An arginine in a short surface loop is the most distinctive residue of this site on an XRE-family transcriptional regulator from Lacticaseibacillus. Beside the loop lies a helix rich in serine and alanine, with further polar and charged side chains nearby.

Target sequence: MLLSGEQIKQLRNARRISQVDLSRATGLSASLISSYEAGTRNVTQEASDKIAIAFNGITPINPAERTQTADLDDDKTLVKMNGIPLMPAEKALLKALAKAMLDQRK

Starting antibody Fv: VH: QVQLQQWGAGLLKPSETLSLTCAVYGGSFTEYIDSWIRQPPGKGLEWIGEIHSSGEPDYNPSLKSRVTMSVDTSKNQFSLKVSSVTAADTAVYFCARLDVDDPSKYVWGKGTTVTVSS VL: QSVLTQPPSASGTPGQRVSISCSGSSSNIGANSVWWYQQLPGTAPKLLIFQNNKRPSGVPDRFSGSKSGTSASLAISGLRSEDEADYYCAAYDDSLEMRVFGTGTKVTVL

Computed backbone of the complex, before any changes:
Amino acid sequence: MLLSGEQIKQLRNARRISQVDLSRATGLSASLISSYEAGTRNVTQEASDKIAIAFNGITPINPAERTQTADLDDDKTLVKMNGIPLMPAEKALLKALAKAMLDQRK
Amino acid sequence: QVQLQQWGAGLLKPSETLSLTCAVYGGSFTEYIDSWIRQPPGKGLEWIGEIHSSGEPDYNPSLKSRVTMSVDTSKNQFSLKVSSVTAADTAVYFCARLDVDDPSKYVWGKGTTVTVSS
Amino acid sequence: QSVLTQPPSASGTPGQRVSISCSGSSSNIGANSVWWYQQLPGTAPKLLIFQNNKRPSGVPDRFSGSKSGTSASLAISGLRSEDEADYYCAAYDDSLEMRVFGTGTKVTVL
């Protein structure tokens, strides 16, 4: 079965590994893996087999084993620092800063 | 929007080293490929090479012995060096960045004219 | 000889359909996706079509790409004066181990 570049990206993200990590695990260059994921090169059967073998040896992150996560923009999310709940105004400032930082990534 | 600015010396003598830099403004990139492409006067496009955000390069085999690329992720910049230039290296040089997560946003710089005198 | 061959020119009147061929081989178009670039006079190339037939946001739907075997085609329907430009196909070539560009096609709007 021939993996697509989109499938490689999805499987890699499920394991939370970088293209460099996958490069080390497969022996394929990071440039080649990037070309597959961006769709500038089609995945060869040989590369697909190496990538599939590497993914079988890397366990996907199980959501039940994750540390706790929270969405700061959810009004129901309680936020504490050192056991002390943030006041609504303090949470609002934190949200504004987080939004500005995320907008910078665009 | 993502914008690329490029700079470097535009007039060289034979045997000198061409050195160009490209800076990327805007956007947020996790994995990307930075490329250099040149266009001799009145001619088509020639791929010089590319460099992954990890620093891994891939060069046009016919130019590989004279070409070096680098990426500086902290400055969001990448560069090209071409050693031992001749008149055949006269061209407009373009930098470009491909976002691996969204290849529809493949952005090119405006070009730098490089002339190698005889 | 060039790896990806395009006709040197194509022309039409406003509103007509113009097609540009890109002829390659099994090591490039036959193996890998085709990308198309538009280069307006005096400007840098701009991505027009990626992965054979996909359009970036902001590219009008009158531009379309297709691929069959070792050849690709770019079609411009509803030709407009602002479409007057040079057009290049591109693909990775597995044998040469490099990215290759077509010879380019100058589209003229009459």

All structures and effects on binding are a model's predictions, and none has been tested at the bench. Numbering is sequential along each chain rather than by an antibody scheme. Binder residues are labelled heavy or light, and unlabelled residues belong to the target.

At the outset, the heavy chain covers Q19 and the stretch from S29 to A38, while the light chain mainly engages the loop from G39 to N42, which includes the arginine, R41. Each candidate is made from, and compared with, the best design so far, called the reference.

The first candidate carries heavy D101S, replacing a CDR-H3 aspartate that only grazes K9. It scores level with the reference and is not kept. The serine hydrogen-bonds to K9 through its backbone, a contact that needs no particular side chain.

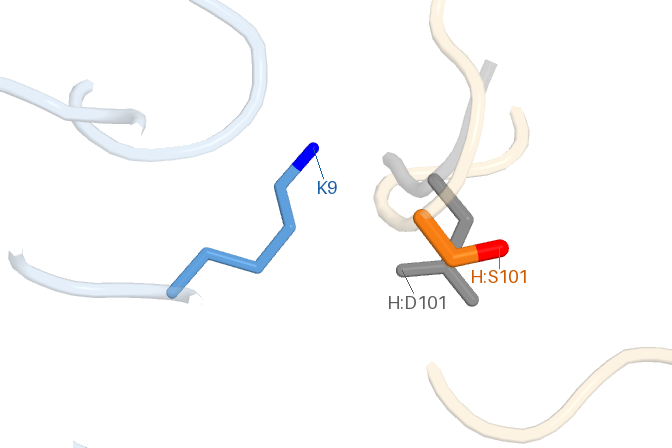
Heavy D101S beside K9, with the old side chain in gray, the new one in orange and the target in blue. Dashes in these pictures mark polar contacts in a single prediction; the description keeps to bonds found in a majority of the models.

Heavy E31R reverses the charge of a CDR-H1 glutamate that rests against Q19 and hydrogen-bonds to its backbone. The candidate outperforms the reference in silico and takes its place. The arginine stays against Q19 and forms a salt bridge with E37, while heavy D101 gains another with K9. These pairings probably outweigh the repulsion from nearby R12.

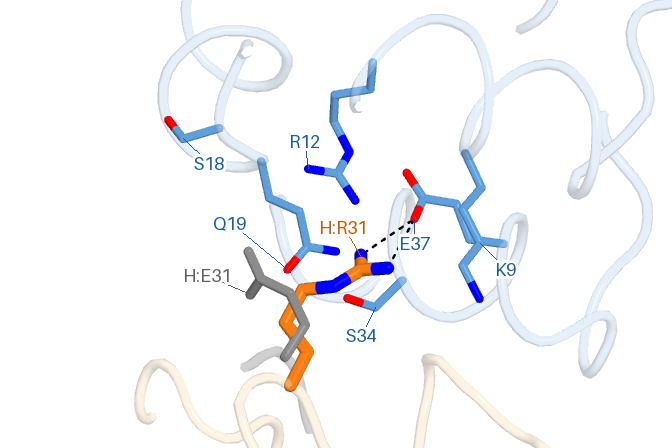
Heavy E31R among K9, R12, Q19 and E37.

In CDR-L1, light S33L replaces a serine that hydrogen-bonds to the G39 backbone. Predicted binding is essentially unchanged, and the serine stays. Leucine lies against G39 instead, and light Y92 loses its hydrogen bond to R41, so added packing may roughly offset lost polar contacts.

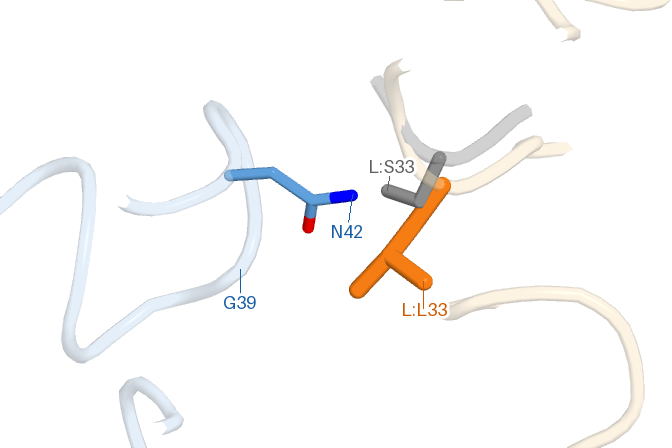
Light S33L with G39 and N42.

Heavy R31H and light Q51N are tried together. The arginine touches Q19 and pairs with E37, and the CDR-L2 glutamine hydrogen-bonds to the A38 backbone. This candidate scores below the reference. Histidine keeps only the Q19 contact, and asparagine sits against G39 without the bond to A38. Both shorter side chains give up a polar interaction, and either could be responsible.

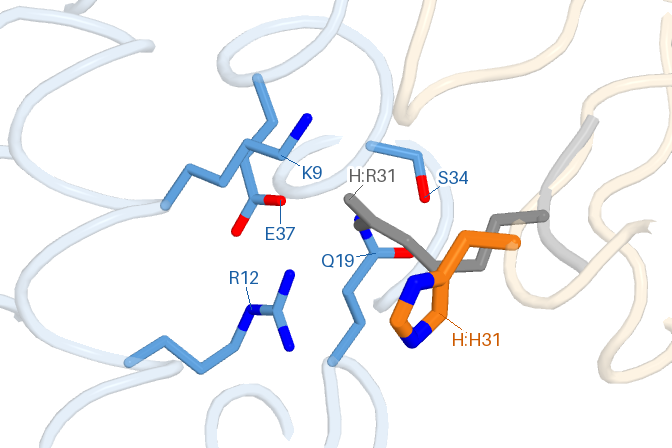
Heavy R31H with R12, Q19 and E37.

Heavy V100L and heavy P103R alter two CDR-H3 residues that rest on S34 and A38, respectively. By the model, the candidate is far less likely to bind. It cannot be placed reliably on the target, so there are no new contacts to interpret. Larger side chains may crowd the helix, or losing proline may loosen the loop, but the two mutations cannot be separated.

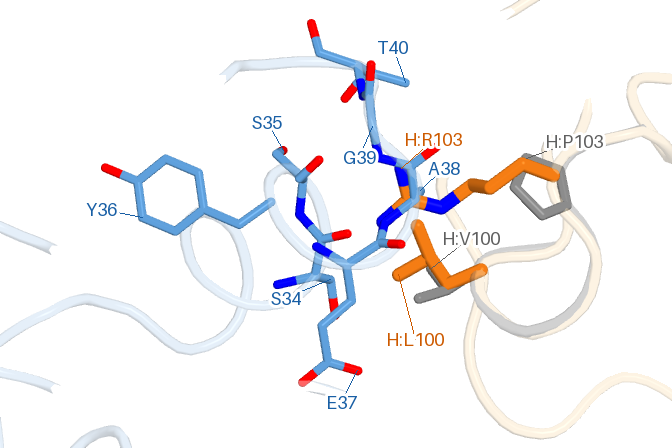
Heavy V100L and heavy P103R laid onto the reference pose, beside target residues S34 to T40.

Heavy I33L moves the branch point of a CDR-H1 side chain in contact with S34. The mutation is expected to hurt and is dropped. Leucine reaches both S31 and S34, but heavy R31 loses its salt bridge and heavy E56 its bond to the S31 backbone. The new shape seems to disturb its neighbours' polar contacts.

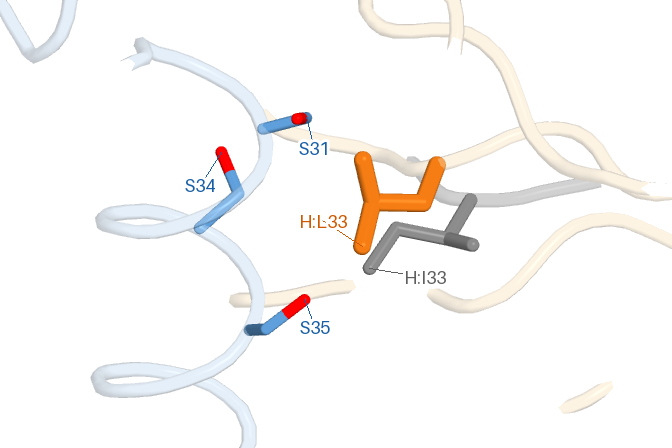
Heavy I33L with S31, S34 and S35.

The next candidate pairs heavy T30S, at a CDR-H1 position with no lasting target contact, with light N32E, at a CDR-L1 asparagine bonded to the N42 backbone. It scores above the reference, and both mutations are carried forward. Heavy S30 still makes no stable contact. Light E32 keeps the N42 bond and lies against R41, which now forms a salt bridge with light D94. A more acidic setting plausibly suits R41, although this comparison alone cannot assign the credit.

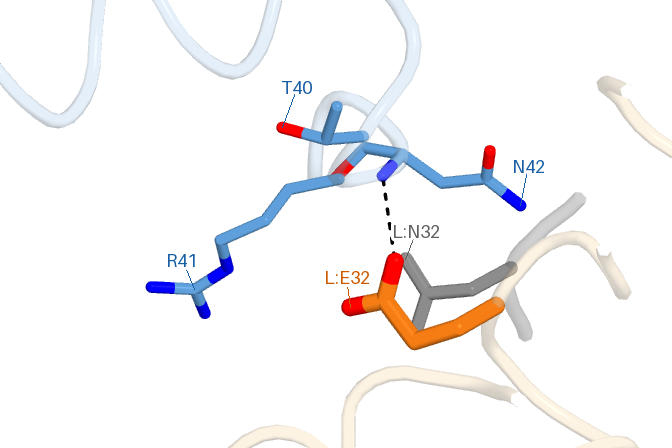
Light N32E with T40, R41 and N42.

Heavy R31Y removes the arginine that touches Q19 and pairs with E37, and that now lies near the positive charges of both K9 and R12. The model finds this candidate more likely to bind, making it the new reference. Tyrosine rests against R12 and Q19 and hydrogen-bonds to R12. Heavy D58 gains a bond to S31, and K9 exchanges its salt bridge with heavy D101 for a bond to the heavy V100 backbone. A neutral ring with a hydroxyl probably fits this patch of mixed charge because it makes contact without repulsion.

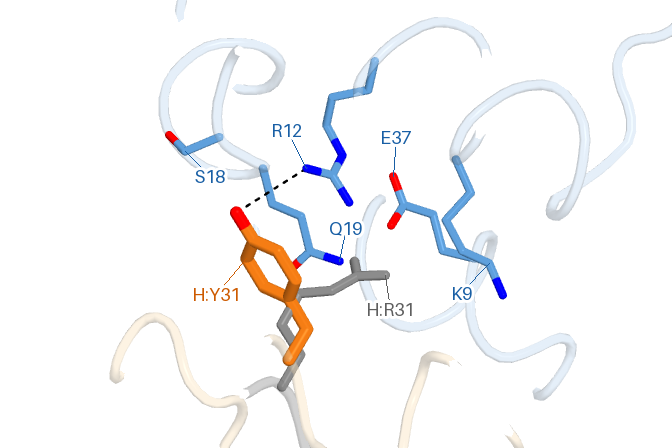
Heavy R31Y among K9, R12, Q19 and E37.

Heavy D101W comes with light A31S. The aspartate only brushes K9, and the CDR-L1 alanine bonds to N42 through its own backbone. The pair makes no clear difference in silico and is not kept. Tryptophan lies against K9 and N13 and adds a backbone bond to K9, while serine preserves the N42 bond. The contacts do not explain why the added packing brings no gain.

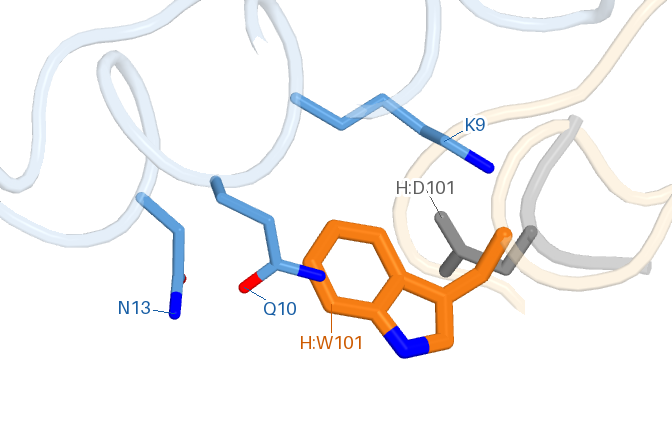
Heavy D101W with K9, Q10 and N13.

In CDR-H2, heavy S54I enlarges a serine in marginal contact with V20 and A30. The candidate underperforms the reference in silico. Isoleucine packs against Q19, V20 and A30, but heavy Y31 lets go of R12 and heavy E56 loses its bond to the A30 backbone. The added bulk appears to displace more useful interactions.

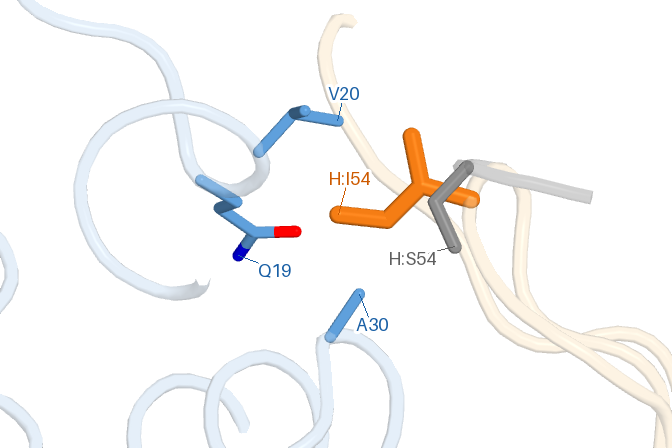
Heavy S54I with Q19, V20 and A30.

Light S33Q lengthens the side chain that hydrogen-bonds to the G39 backbone. The result scores below the reference. Glutamine bonds to N42 instead, and the salt bridge between light D94 and R41 disappears, along with heavy-chain bonds to S31 and K9. Since leucine was tolerated here in an earlier reference, the redirected hydrogen bond is a likelier cause than size alone.

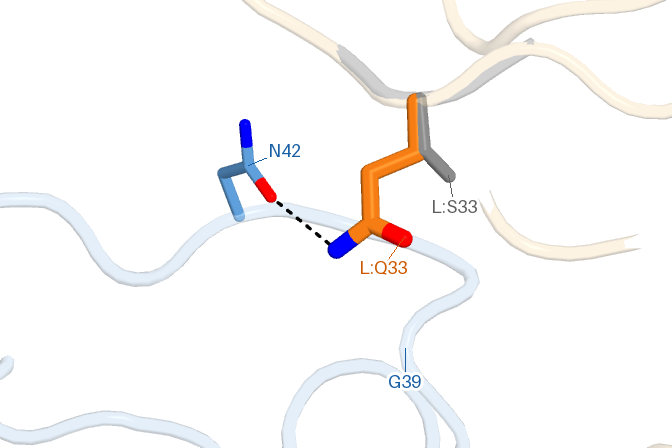
Light S33Q with G39 and N42, the reference binder laid onto the new pose.

Light E32N restores the starting asparagine in place of the glutamate that contacts R41 and the N42 backbone. This is expected to hurt greatly. Asparagine keeps the N42 bond but not the R41 contact, and heavy-chain bonds to R12, S31 and K9 are lost. The single reversion isolates the value of light E32 in this background, and suggests that it helps set the position of the whole Fv.

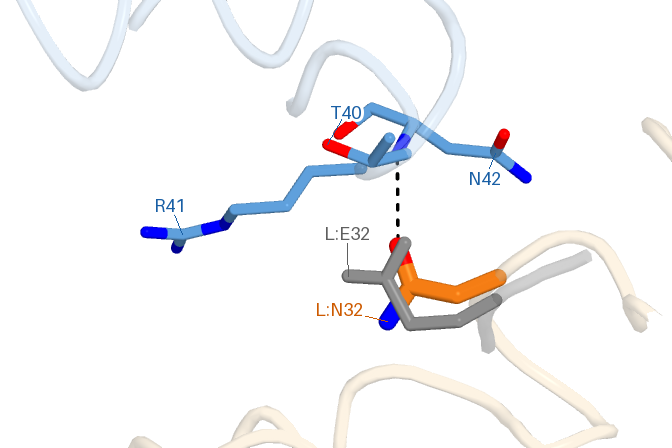
Light E32N with T40, R41 and N42.

Another candidate combines heavy S28Y, at a CDR-H1 serine with no stable target contact, with light E32N, again removing the glutamate from R41 and N42. It scores far below the reference. The new tyrosine finds no steady partner, the asparagine holds only N42, and light D94 loses its salt bridge. The reversion is enough to account for the result, with no sign that the tyrosine compensates.

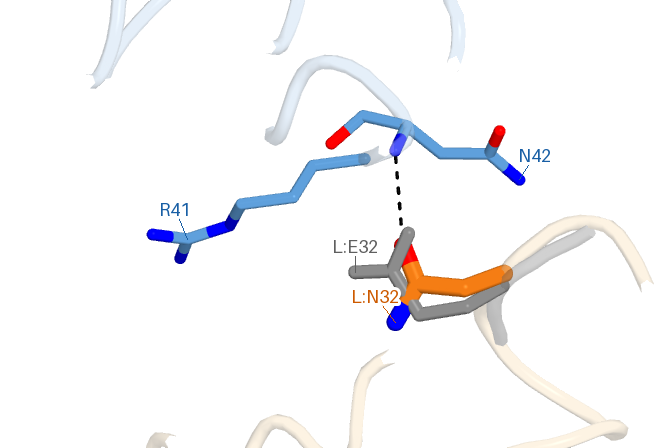
Light E32N with R41 and N42, the reference binder laid onto the new pose.

Heavy V100Y puts a ring where valine touches E37 and A38 and bonds to K9 through its backbone. By the model, binding becomes less likely. Tyrosine contacts K9, S34, E37 and A38 and hydrogen-bonds to Q19 and E37, and salt bridges appear elsewhere. However, heavy Y31 loses its hold on R12 and its packing against Q19. The two tyrosines may compete for the same surface, so that one gains at the other's expense.

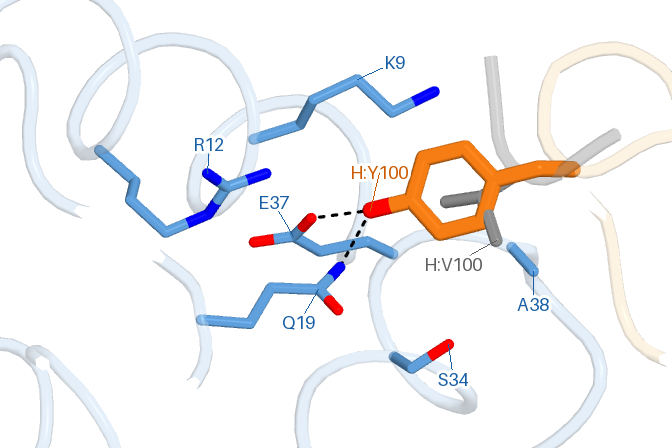
Heavy V100Y among K9, R12, Q19, S34, E37 and A38.

In CDR-L3, light Y92N replaces a tyrosine that both lies against R41 and hydrogen-bonds to it. The candidate underperforms in silico. Asparagine still touches R41 but forms no bond, and light R99 loses hydrogen bonds to S35 and T40. The tyrosine probably supports light R99 as well as holding R41.

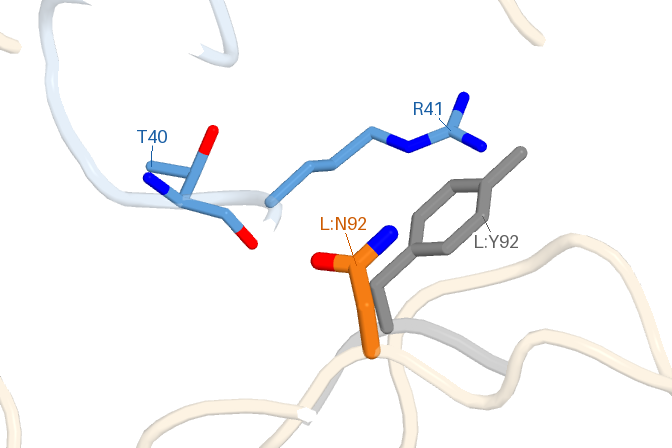
Light Y92N with T40 and R41.

Light R99S shortens the CDR-L3 arginine that hydrogen-bonds to S35 and to both the side chain and backbone of T40. The model rates this candidate much less likely to bind. Serine makes no lasting contact, and heavy-chain bonds to R12, S31 and K9 also vanish. The reach and multiple donors of arginine appear to anchor the Fv where helix meets loop.

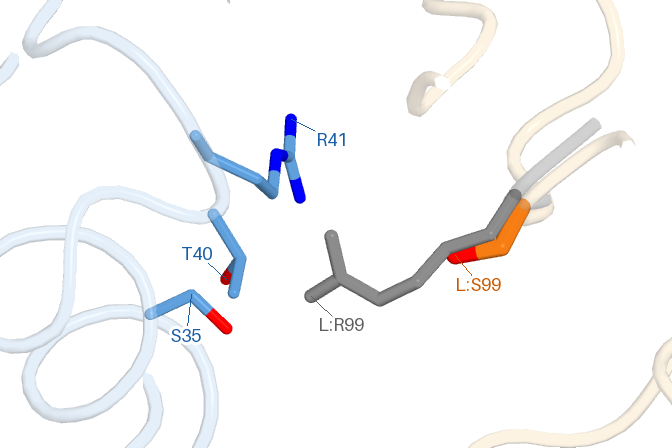
Light R99S with S35, T40 and R41.

Heavy E56H is paired with light Q51L. The CDR-H2 glutamate rests on A30 and S31, bonding to both backbones and to the S31 hydroxyl, while the glutamine bonds to the A38 backbone. Together the mutations score far below the reference. Histidine scarcely reaches A30 and S31, leucine merely lies against G39, and light S33 loses its G39 bond. Lost backbone hydrogen bonds are the likely cause, though each mutation's share is unknown.

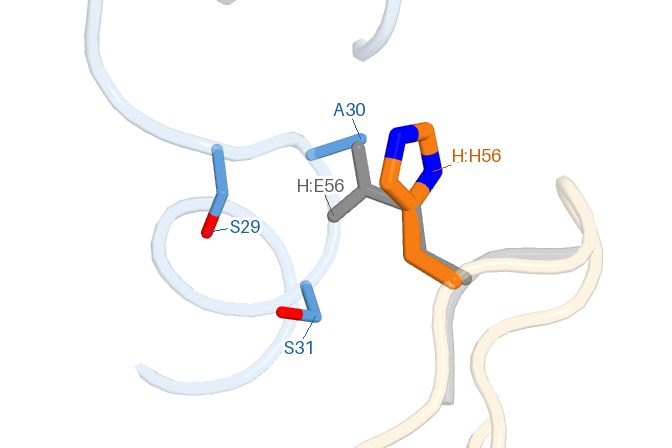
Heavy E56H with S29, A30 and S31.

Light Y92I substitutes a branched hydrocarbon for the tyrosine that packs against and bonds to R41. The mutation is expected to hurt. Isoleucine only skims T40 and R41, and light R99 loses its bonds to S35 and the T40 backbone. Taken with the asparagine result, this suggests that neither a small polar group nor hydrophobicity alone replaces the tyrosine.

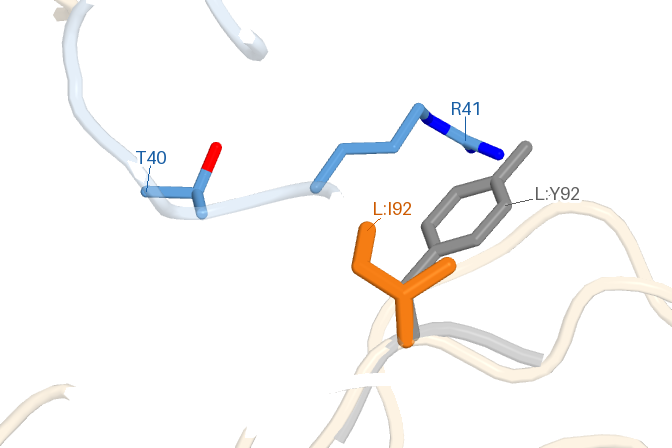
Light Y92I with T40 and R41.

The best design overall is the reference established by heavy R31Y. It differs from the start by heavy T30S, heavy E31Y and light N32E, scores far above the starting Fv, and has a confidently predicted interface.

Final design: VH: QVQLQQWGAGLLKPSETLSLTCAVYGGSFSYYIDSWIRQPPGKGLEWIGEIHSSGEPDYNPSLKSRVTMSVDTSKNQFSLKVSSVTAADTAVYFCARLDVDDPSKYVWGKGTTVTVSS VL: QSVLTQPPSASGTPGQRVSISCSGSSSNIGAESVWWYQQLPGTAPKLLIFQNNKRPSGVPDRFSGSKSGTSASLAISGLRSEDEADYYCAAYDDSLEMRVFGTGTKVTVL

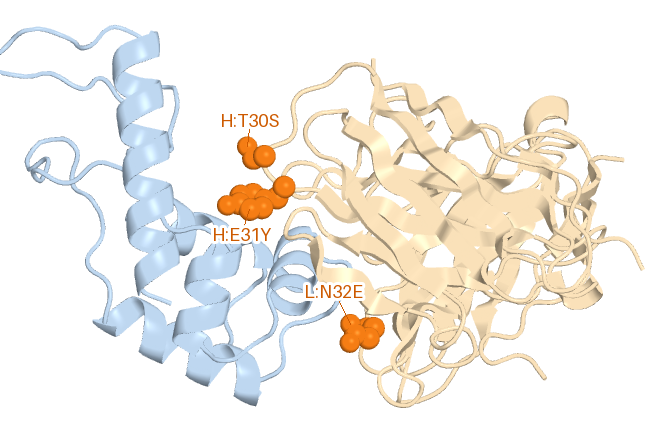
The final complex, with the target in pale blue, the binder in pale orange and the side chains that differ from the start as orange spheres.

At the target's loop, the predictions favor acidic and aromatic side chains around R41: light E32 alongside it, light D94 in a salt bridge, and light Y92 providing both packing and a hydrogen bond. They also favor a long hydrogen-bond donor, light R99, spanning S35 and T40. Light W35 rests on T40, and the polar light S33 and light Q51 bond to the target backbone.

On the heavy chain, the predictions favor tyrosine over either charge at position 31, facing R12 and Q19. They also appear to favor an acceptor such as heavy E56 at the A30 and S31 backbone, and the compact heavy V100 and heavy P103 against the helix, although heavy E56 and heavy P103 were changed only alongside other mutations. Heavy position 101 seems tolerant, and heavy T30S has no demonstrated role of its own.

The changes to avoid, by the model, are stripping the polar anchors from light positions 32, 92 and 99, and adding bulk at heavy positions 54 and 100. On this polar surface, extra packing is predicted to be a poor trade whenever it displaces established hydrogen bonds.